# Side-chain edits in an antibody Fv against a PadR-domain protein

The target was a transcription regulator PadR N-terminal domain-containing protein from unclassified Chloroflexota: MEPFVMVLLAGGATHGYAIVGELAQLGITNGAVDVGQVYRTLRDLEEAGLVRSSWTTGTGPARRDYELTDGGHAALDEWGAVMKERARLVAEFEARYLEVVAVRRRQAT

The starting antibody Fv, numbered sequentially along each chain, was: VH: EVQLVESGGGLVQPGGSLRLSCAASGFTLSDYYMHWVRQAPGKGLEWVASIVPKRDLTSYADSVKGRFTISADTSKNTAYLQMNSLRAEDTAVYYCARDLHEVTEDTEGMLEFLYWGQGTLVTVSS VL: DIQMTQSPSSLSASVGDRVTITCRASQSVGNDLAWYQQKPGKAPKLLIYSGSNLQSGVPSRFSGSRSGTDFTLTISSLQPEDFATYYCQQPFKGLTFGQGTKVEIK

The two are predicted to dock like this:
Amino acid sequence: MEPFVMVLLAGGATHGYAIVGELAQLGITNGAVDVGQVYRTLRDLEEAGLVRSSWTTGTGPARRDYELTDGGHAALDEWGAVMKERARLVAEFEARYLEVVAVRRRQAT
Amino acid sequence: EVQLVESGGGLVQPGGSLRLSCAASGFTLSDYYMHWVRQAPGKGLEWVASIVPKRDLTSYADSVKGRFTISADTSKNTAYLQMNSLRAEDTAVYYCARDLHEVTEDTEGMLEFLYWGQGTLVTVSS
Amino acid sequence: DIQMTQSPSSLSASVGDRVTITCRASQSVGNDLAWYQQKPGKAPKLLIYSGSNLQSGVPSRFSGSRSGTDFTLTISSLQPEDFATYYCQQPFKGLTFGQGTKVEIK
């Protein structure tokens, strides 16, 4: 959850319910996104100095907005490298599994 | 049963003042964002003001800043809208509304309005 | 401010018709959009929250969907009680309502 929360903040999501909505669209969890978990993640990131929050000033009802700190952007870049390697491994697994399926189909015929 | 009952509307001259009340029942008012939304006759909906009583935070539309004050008395489970320096363009039905989601240590309001009162009419006319 | 433009401003339809109402945001609001129904002399009623979530007690013939900054409210088979004015509302940045769409009997 943590890397997805950070990448959504970098992409322009500004408050917890916006992040909840975007996570639901991505389908990262089985079923509904846990709102409490999203807010706990934001608080953990703030305690770690990766995120900061402030109450909105300007038009509209007051709301807590979140943004990545410089440290948060650096941590997100590290997650980017980790996710790139994970994507490579998933592609490798999928290729080997498709060959298993192809062998099975040939044996069935 | 959740209920919101507005009161205090009426006829007032330009420059006058009114205080609207929103009596809440069936929930603890301090646990939610509370909102005032108005609708001029034959027109659409306009957000006016909001309060987060648990955090003592208030917000106002630009059209009412400096003239209107939202407040809450948690001991009476009631929100208020003090309207000063009223203008003809303030003529509307005023609704109070409760936010969709409870405010907790971990959560905030969704700024979408689940429960609405019946509305109270404010007419500002000479 | 994020402007919410509804279309059409009004429509006439018959019972049983499929009705669609569109709300376009002037910039991205993510999934932060609500739909309300309002009958004359009554308060608005929340139908859809967070773009596509059906509020409890709202008939399943109502649905919400998103394509980019365009949001659509659909009534799959219009019923007599559905003749009303419909408003969209964004809470993403500030808080603004669309101008409304009146659904009338044909």
């Amino acid at each position: 959850m943590e890397p997805f929360v950070m990448v959504l903040l970098a992409g322009g999501a500004t408050h917890g319910y916006a992040i909840v909505g975007e996570l639901a669209q991505l389908g990262i969890t089985n079923g509904a996104v846990d709102v409490g978990q999203v807010y706990r993640t934001l608080r953990d990131l703030e305690e770690a100095g990766l995120v900061r929050s402030s109450w909105t000033t300007g038009t509209g009802p007051a709301r807590r907005d979140y943004e990545l700190t410089d440290g948060g952007h650096a941590a997100l870049d590290e997650w980017g490298a980790v996710m790139k390697e994970r994507a490579r491994l998933v592609a490798e697994f999928e290729a080997r599994y498709l060959e298993v399926v192809a062998v099975r189909r040939r044996q069935a015929t | 049963e959740v209920q919101l009952v507005e009161s205090g509307g009426g006829l007032v001259q330009p420059g006058g003042s009114l205080r609207l009340s929103c009596a809440a029942s069936g929930f603890t008012l301090s646990d939610y964002y509370m909102h005032w939304v108005r609708q001029a006759p034959g027109k659409g909906l306009e957000w006016v003001a909001s309060i987060v009583p648990k955090r003592d935070l208030t917000s106002y539309a630009d059209s009412v800043k400096g003239r209107f004050t939202i407040s809450a008395d948690t001991s009476k489970n009631t929100a208020y809208l003090q309207m000063n320096s009223l203008r003809a363009e303030d003529t509307a039905v005023y609704y109070c509304a409760r936010d969709l989601h409870e405010v907790t240590e971990d959560t905030e309001g969704m700024l979408e309005f689940l429960y609405w009162g019946q509305g109270t009419l404010v007419t500002v006319s000479s | 401010d994020i402007q919410m433009t509804q279309s059409p401003s009004s429509l006439s339809a018959s019972v049983g018709d499929r009705v669609t109402i569109t709300c376009r945001a002037s910039q991205s609001v993510g999934n932060d959009l609500a739909w309300y129904q309002q009958k004359p002399g009554k308060a608005p009623k929340l139908l859809i929250y967070s773009g596509s979530n059906l509020q409890s007690g709202v008939p399943s013939r109502f649905s919400g969907s998103r394509s980019g900054t365009d949001f659509t409210l659909t009534i799959s088979s219009l019923q007599p009680e559905d003749f009303a004015t419909y408003y969209c509302q964004q809470p993403f940045k500030g808080l603004t309502f669309g101008q409304g769409t009146k659904v009338e009997i044909k």

The site combined helices, strands and loops. Heavy-chain CDR-H3 met the target's helical Y17, Y39 and R43 and its strand residue R64, while CDR-H2 lay against target W55 and the loop bearing P61 and A62. The light chain reached target H15 and the helix running through A18, G21, E22 and Q25.

All structures and binding changes here were computed, not measured. Each candidate was compared with the reference, the best design up to that point.

## Heavy-chain S50I

With heavy-chain S50I present, the binder's hold was predicted to loosen. The serine, in CDR-H2, had rested against target P61. The candidate could not be placed reliably, so crowding by the larger isoleucine was only a possible explanation. The starting design remained the reference.

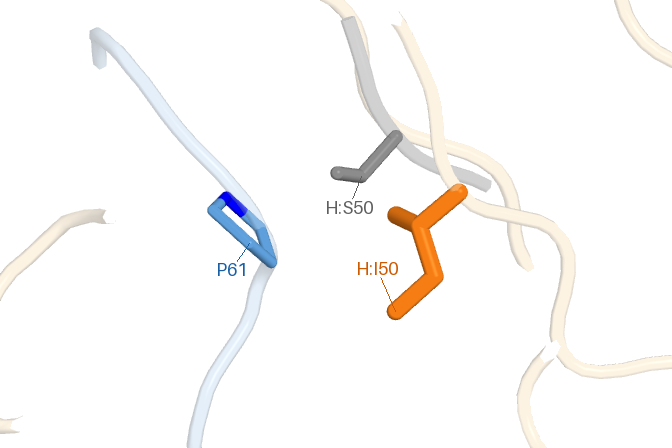
Heavy-chain S50I beside target P61, with the old side chain gray, the new one orange and the target blue. The close-ups each come from a single predicted structure, whose polar contacts are dashed; the text follows the consensus of the predictions, so the two can differ.

## Heavy-chain E108D + light-chain N31S

The predicted verdict on heavy-chain E108D + light-chain N31S was stabilizing for binding. The shorter acid in CDR-H3 kept its backbone hydrogen bond to target Y17, but lost packing on Y39 and R64 and the salt bridge to R64. In CDR-L1, serine still lay against target G21 and traded hydrogen bonds with G21 and Q25 for bonds with E22. Neither edit could be credited alone, and both entered the reference.

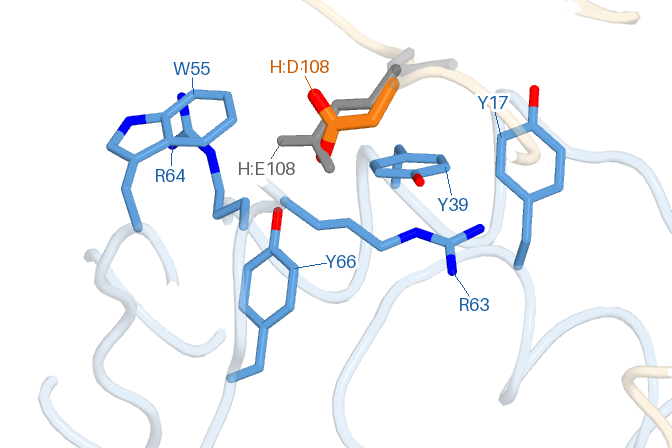
Heavy-chain E108D among target Y17, Y39 and R64.

## Heavy-chain Y33E + T107I

Against the reference, heavy-chain Y33E + T107I raised predicted affinity. Glutamate in CDR-H1 gave up the tyrosine's hydrogen bond to the target's A62 backbone and only grazed P61. In CDR-H3, isoleucine extended the threonine's packing on target Y39 to G36, and neighboring D106 and D108 gained contacts with target R64. A nonpolar side chain plausibly suited this helix face, though the edits were not separated. Both were carried forward.

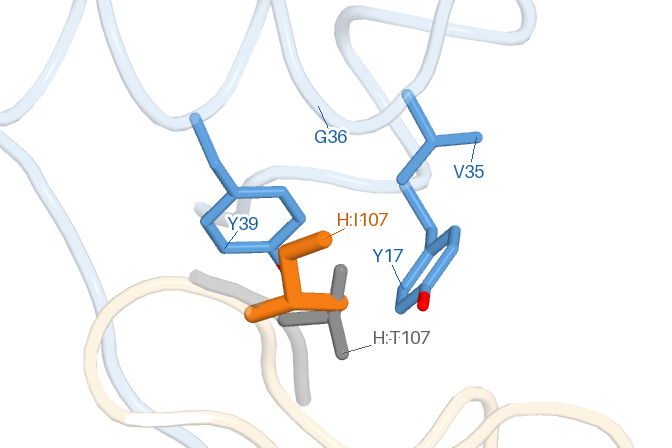
Heavy-chain T107I near target V35, G36 and Y39.

## Heavy-chain G109K

Once heavy-chain G109K was introduced, the predicted hold loosened sharply. This CDR-H3 glycine had only brushed target Y17, and the candidate yielded no dependable structure of the complex. The loop may have needed glycine's small size or backbone freedom. The edit was dropped.

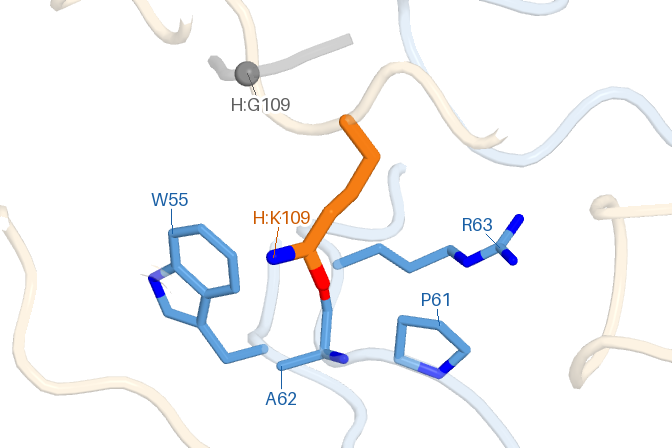
Heavy-chain G109K with target W55, P61, A62 and R63.

## Light-chain D32V

Light-chain D32V was computed to destabilize binding. The CDR-L1 aspartate had hydrogen-bonded to target H15 and formed a salt bridge with R63. Valine instead packed against target Y17, A18 and G21, while heavy-chain D108 lost its backbone bond to Y17. Nonpolar contact apparently did not repay the lost polar bonds, and aspartate stayed.

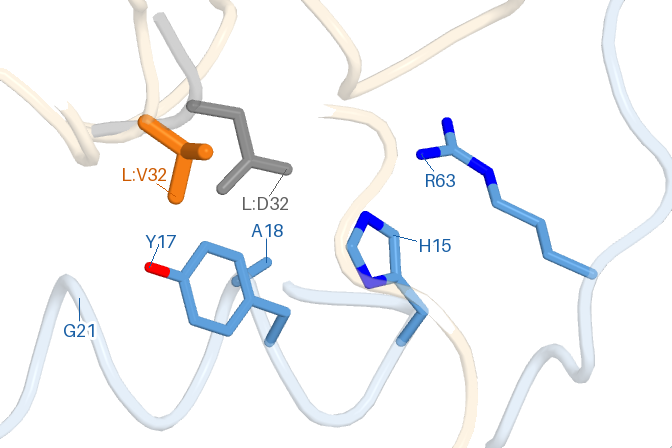
Light-chain D32V among target H15, Y17, A18, G21 and R63.

## Heavy-chain L57F + M110R

Heavy-chain L57F + M110R kept predicted affinity near baseline. Phenylalanine in CDR-H2 retained the leucine's contact with target W55 but not with A62. Arginine in CDR-H3 lay on target Y17 as methionine had, perhaps because both offer a long, flexible chain to the ring. The reference was unchanged.

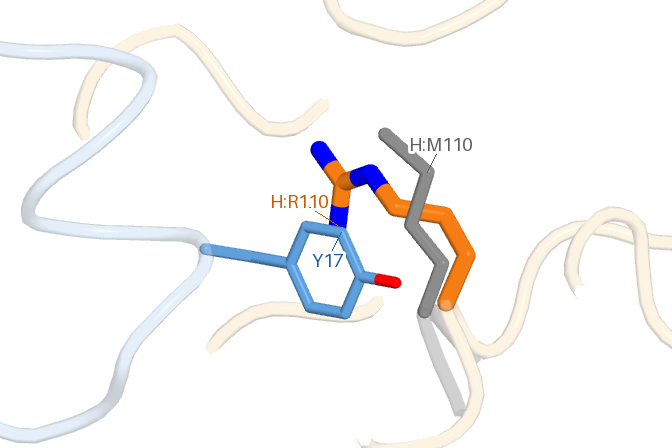
Heavy-chain M110R beside target Y17.

## Light-chain G30W

With light-chain G30W in place, the hold was expected to tighten. The CDR-L1 glycine had made no lasting contact. Tryptophan spread across target G11, G12, A13, A18 and E22 and hydrogen-bonded to the G12 backbone, while light-chain S31 regained bonds to E22 that had lapsed earlier. Glycines and alanines leave backbone exposed, which probably suited a broad ring carrying a hydrogen-bond donor. This candidate became the reference.

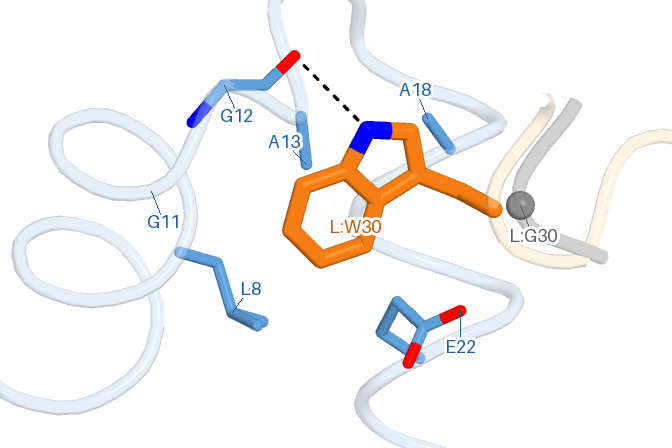
Light-chain G30W with target G11, G12, A13, A18 and E22.

## Light-chain W30E

The modelled effect of light-chain W30E was destabilizing. The ring's packing and hydrogen bond disappeared, and light-chain S31 lost contact with target G21. Glutamate also brought a negative charge close to target E22, so repulsion probably compounded the lost surface. Tryptophan was retained.

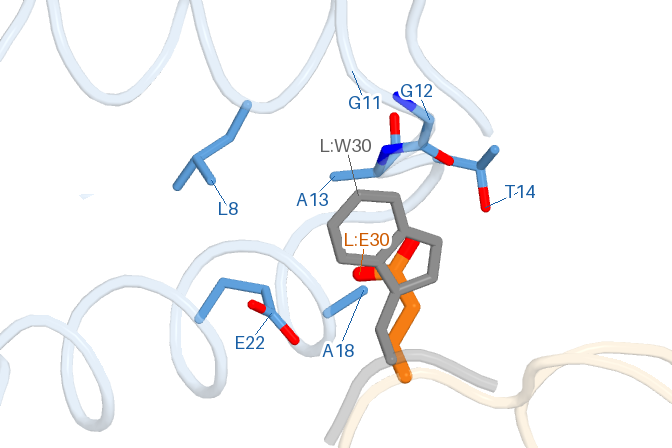
Light-chain W30E near target G12, A13, A18 and E22.

## Light-chain F92Y + L95T

Relative to the reference, light-chain F92Y + L95T greatly lowered predicted affinity. In CDR-L3, tyrosine kept the phenylalanine's packing on target H15 and A18 and added hydrogen bonds to T14 and H15. Threonine, however, lost the leucine's contact with target P61, and heavy-chain D108 lost its bond to Y39 and its salt bridge to R64. These losses may have outweighed the new bonds, but neither edit was tested alone. Both were discarded.

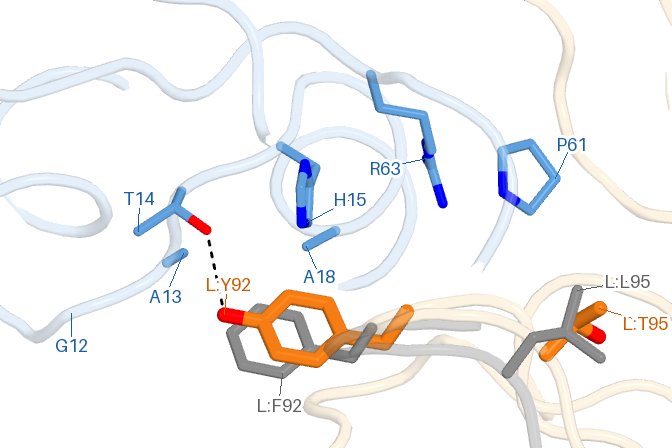
Light-chain F92Y + L95T with target T14, H15, A18 and P61.

## Heavy-chain S59G + D108G

When heavy-chain S59G + D108G were present, the predicted hold loosened. The CDR-H2 serine had packed on target P61 and hydrogen-bonded to the A62 backbone. In the current reference, the aspartate bonded to target Y17 and Y39 and formed a salt bridge with R64. Both glycines merely skimmed the target, so either loss could have mattered. The reference stood.

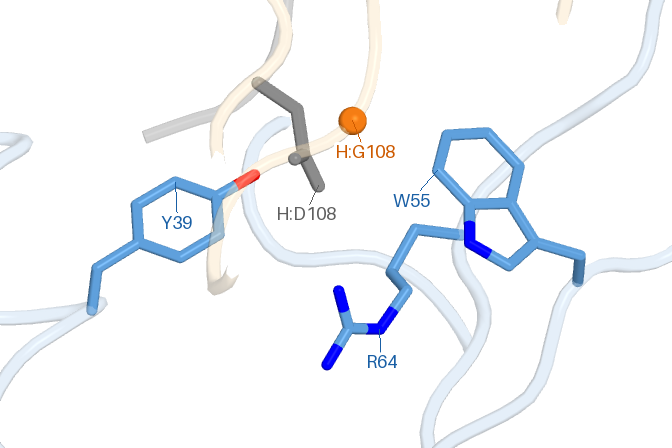
Heavy-chain D108G with target Y39, W55 and R64.

## Heavy-chain M110L + light-chain K93E

Heavy-chain M110L + light-chain K93E was predicted to destabilize binding strongly. Leucine packed on target Y17 as methionine had, and neither residue at position 93, in CDR-L3, made steady contact. Elsewhere, heavy-chain H101 lost its packing on Y17 and D108 its backbone bond to that residue. The edited side chains' own contacts did not explain the drop, and the pair was set aside.

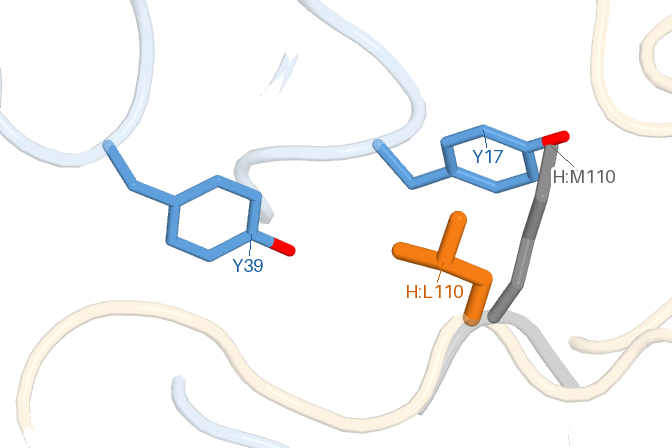
Heavy-chain M110L near target Y17 and Y39.

## Heavy-chain L111V + light-chain K93I

From the same baseline, heavy-chain L111V + light-chain K93I lowered predicted affinity steeply. The CDR-H3 leucine had packed on target P61, which a shorter valine might not reach, but the candidate's placement was too uncertain to tell. Both candidates replacing light-chain K93 had now fared badly, hinting at an indirect role, although each carried another edit. Neither edit was kept.

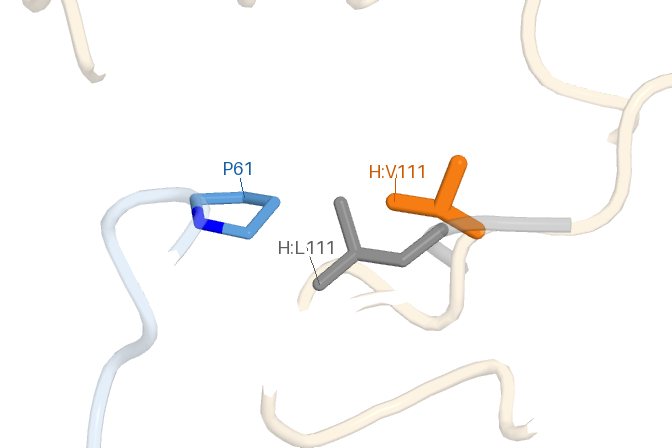
Heavy-chain L111V beside target P61, with the variant laid onto the earlier design's pose.

## Heavy-chain S50T

Given heavy-chain S50T, the hold was expected to stay about the same. Threonine, like serine in this reference, made only glancing contact with target P61. Together with the isoleucine result, this suggested room for a small polar residue but not a bulkier nonpolar one. Serine remained.

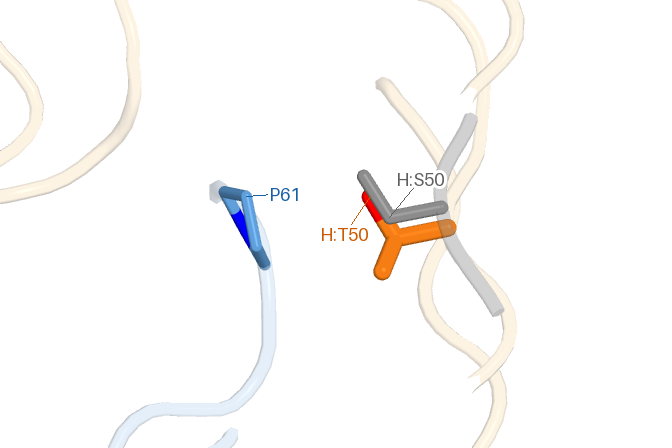
Heavy-chain S50T beside target P61.

## Heavy-chain D108V

The computed verdict on heavy-chain D108V was strongly destabilizing. Valine preserved the backbone bond to target Y17 and packed on W55, but lost the hydrogen bond to Y39, the salt bridge to R64 and the packing on both. A short acid appeared to suit this spot between a hydroxyl and a positive charge. The contacts did not show why valine fared worse than the glycine pair. Aspartate was kept.

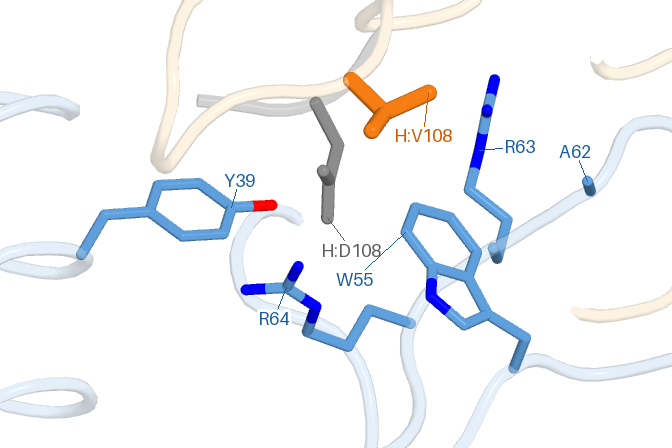
Heavy-chain D108V among target Y39, W55 and R64.

## Light-chain D32Q

Compared with the reference, light-chain D32Q left predicted affinity roughly level. By now the aspartate only packed on target A18. Glutamine kept that contact and added packing and a hydrogen bond at target Y17, while light-chain S31 lost bonds to E22 and Q25. Alongside valine's result, this suggested that polarity mattered more than charge, although the references differed. The edit was not adopted.

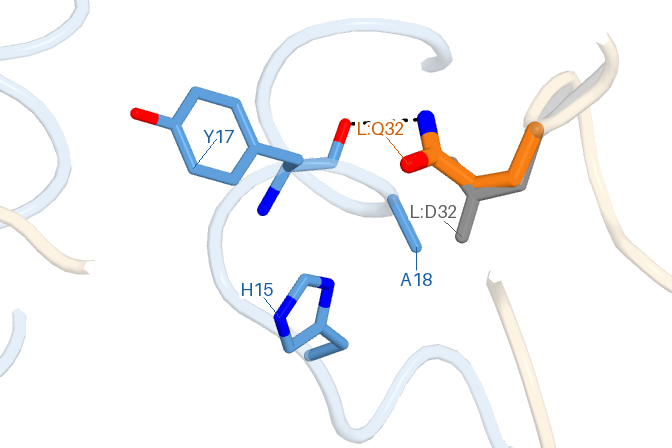
Light-chain D32Q near target H15, Y17 and A18.

## Heavy-chain S59G

With heavy-chain S59G alone, the predicted hold changed little. The serine's packing on target P61 and bond to A62 gave way to faint contact with G60 and P61, apparently at little cost. This pointed to D108G as the likelier liability in the earlier pair. The reference was retained.

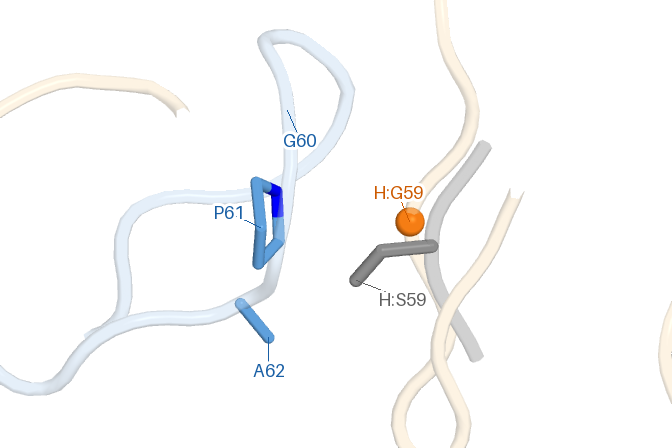
Heavy-chain S59G beside target G60, P61 and A62.

## The final design

The best design carried heavy-chain Y33E + T107I + E108D and light-chain G30W + N31S: VH: EVQLVESGGGLVQPGGSLRLSCAASGFTLSDYEMHWVRQAPGKGLEWVASIVPKRDLTSYADSVKGRFTISADTSKNTAYLQMNSLRAEDTAVYYCARDLHEVTEDIDGMLEFLYWGQGTLVTVSS VL: DIQMTQSPSSLSASVGDRVTITCRASQSVWSDLAWYQQKPGKAPKLLIYSGSNLQSGVPSRFSGSRSGTDFTLTISSLQPEDFATYYCQQPFKGLTFGQGTKVEIK

Its predicted binding was far better than that of the start, with moderate confidence in the modelled interface.

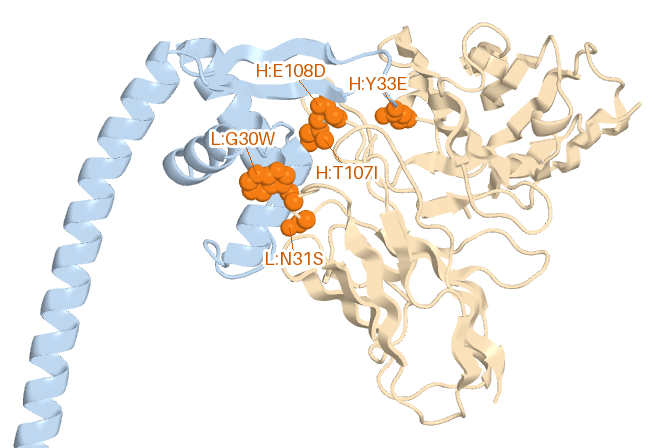
The final complex, with the target pale blue, the binder pale orange and side chains that differ from the start as orange spheres.

## What the predictions favored

The clearest preferences were for tryptophan at light-chain 30, covering the target's G11 to A13 and A18, and aspartate at heavy-chain 108, between target Y39 and R64. The predictions also favored a polar residue at light-chain 32, a small one at heavy-chain 50 and glycine at heavy-chain 109.

Evidence from paired edits was less direct. It supported isoleucine at heavy-chain 107 against target V35 and Y39, serine at light-chain 31 beside target E22, and keeping the leucines at heavy-chain 111 and light-chain 95 on target P61. Heavy-chain H101 on target Y17, heavy-chain D106 with target R43 and light-chain R66 with target E22 also carried the interface but were never edited.

The predictions argued against an acid at light-chain 30, valine at light-chain 32 or heavy-chain 108, isoleucine at heavy-chain 50 and lysine at heavy-chain 109. More tentatively, they favored leaving light-chain K93 alone.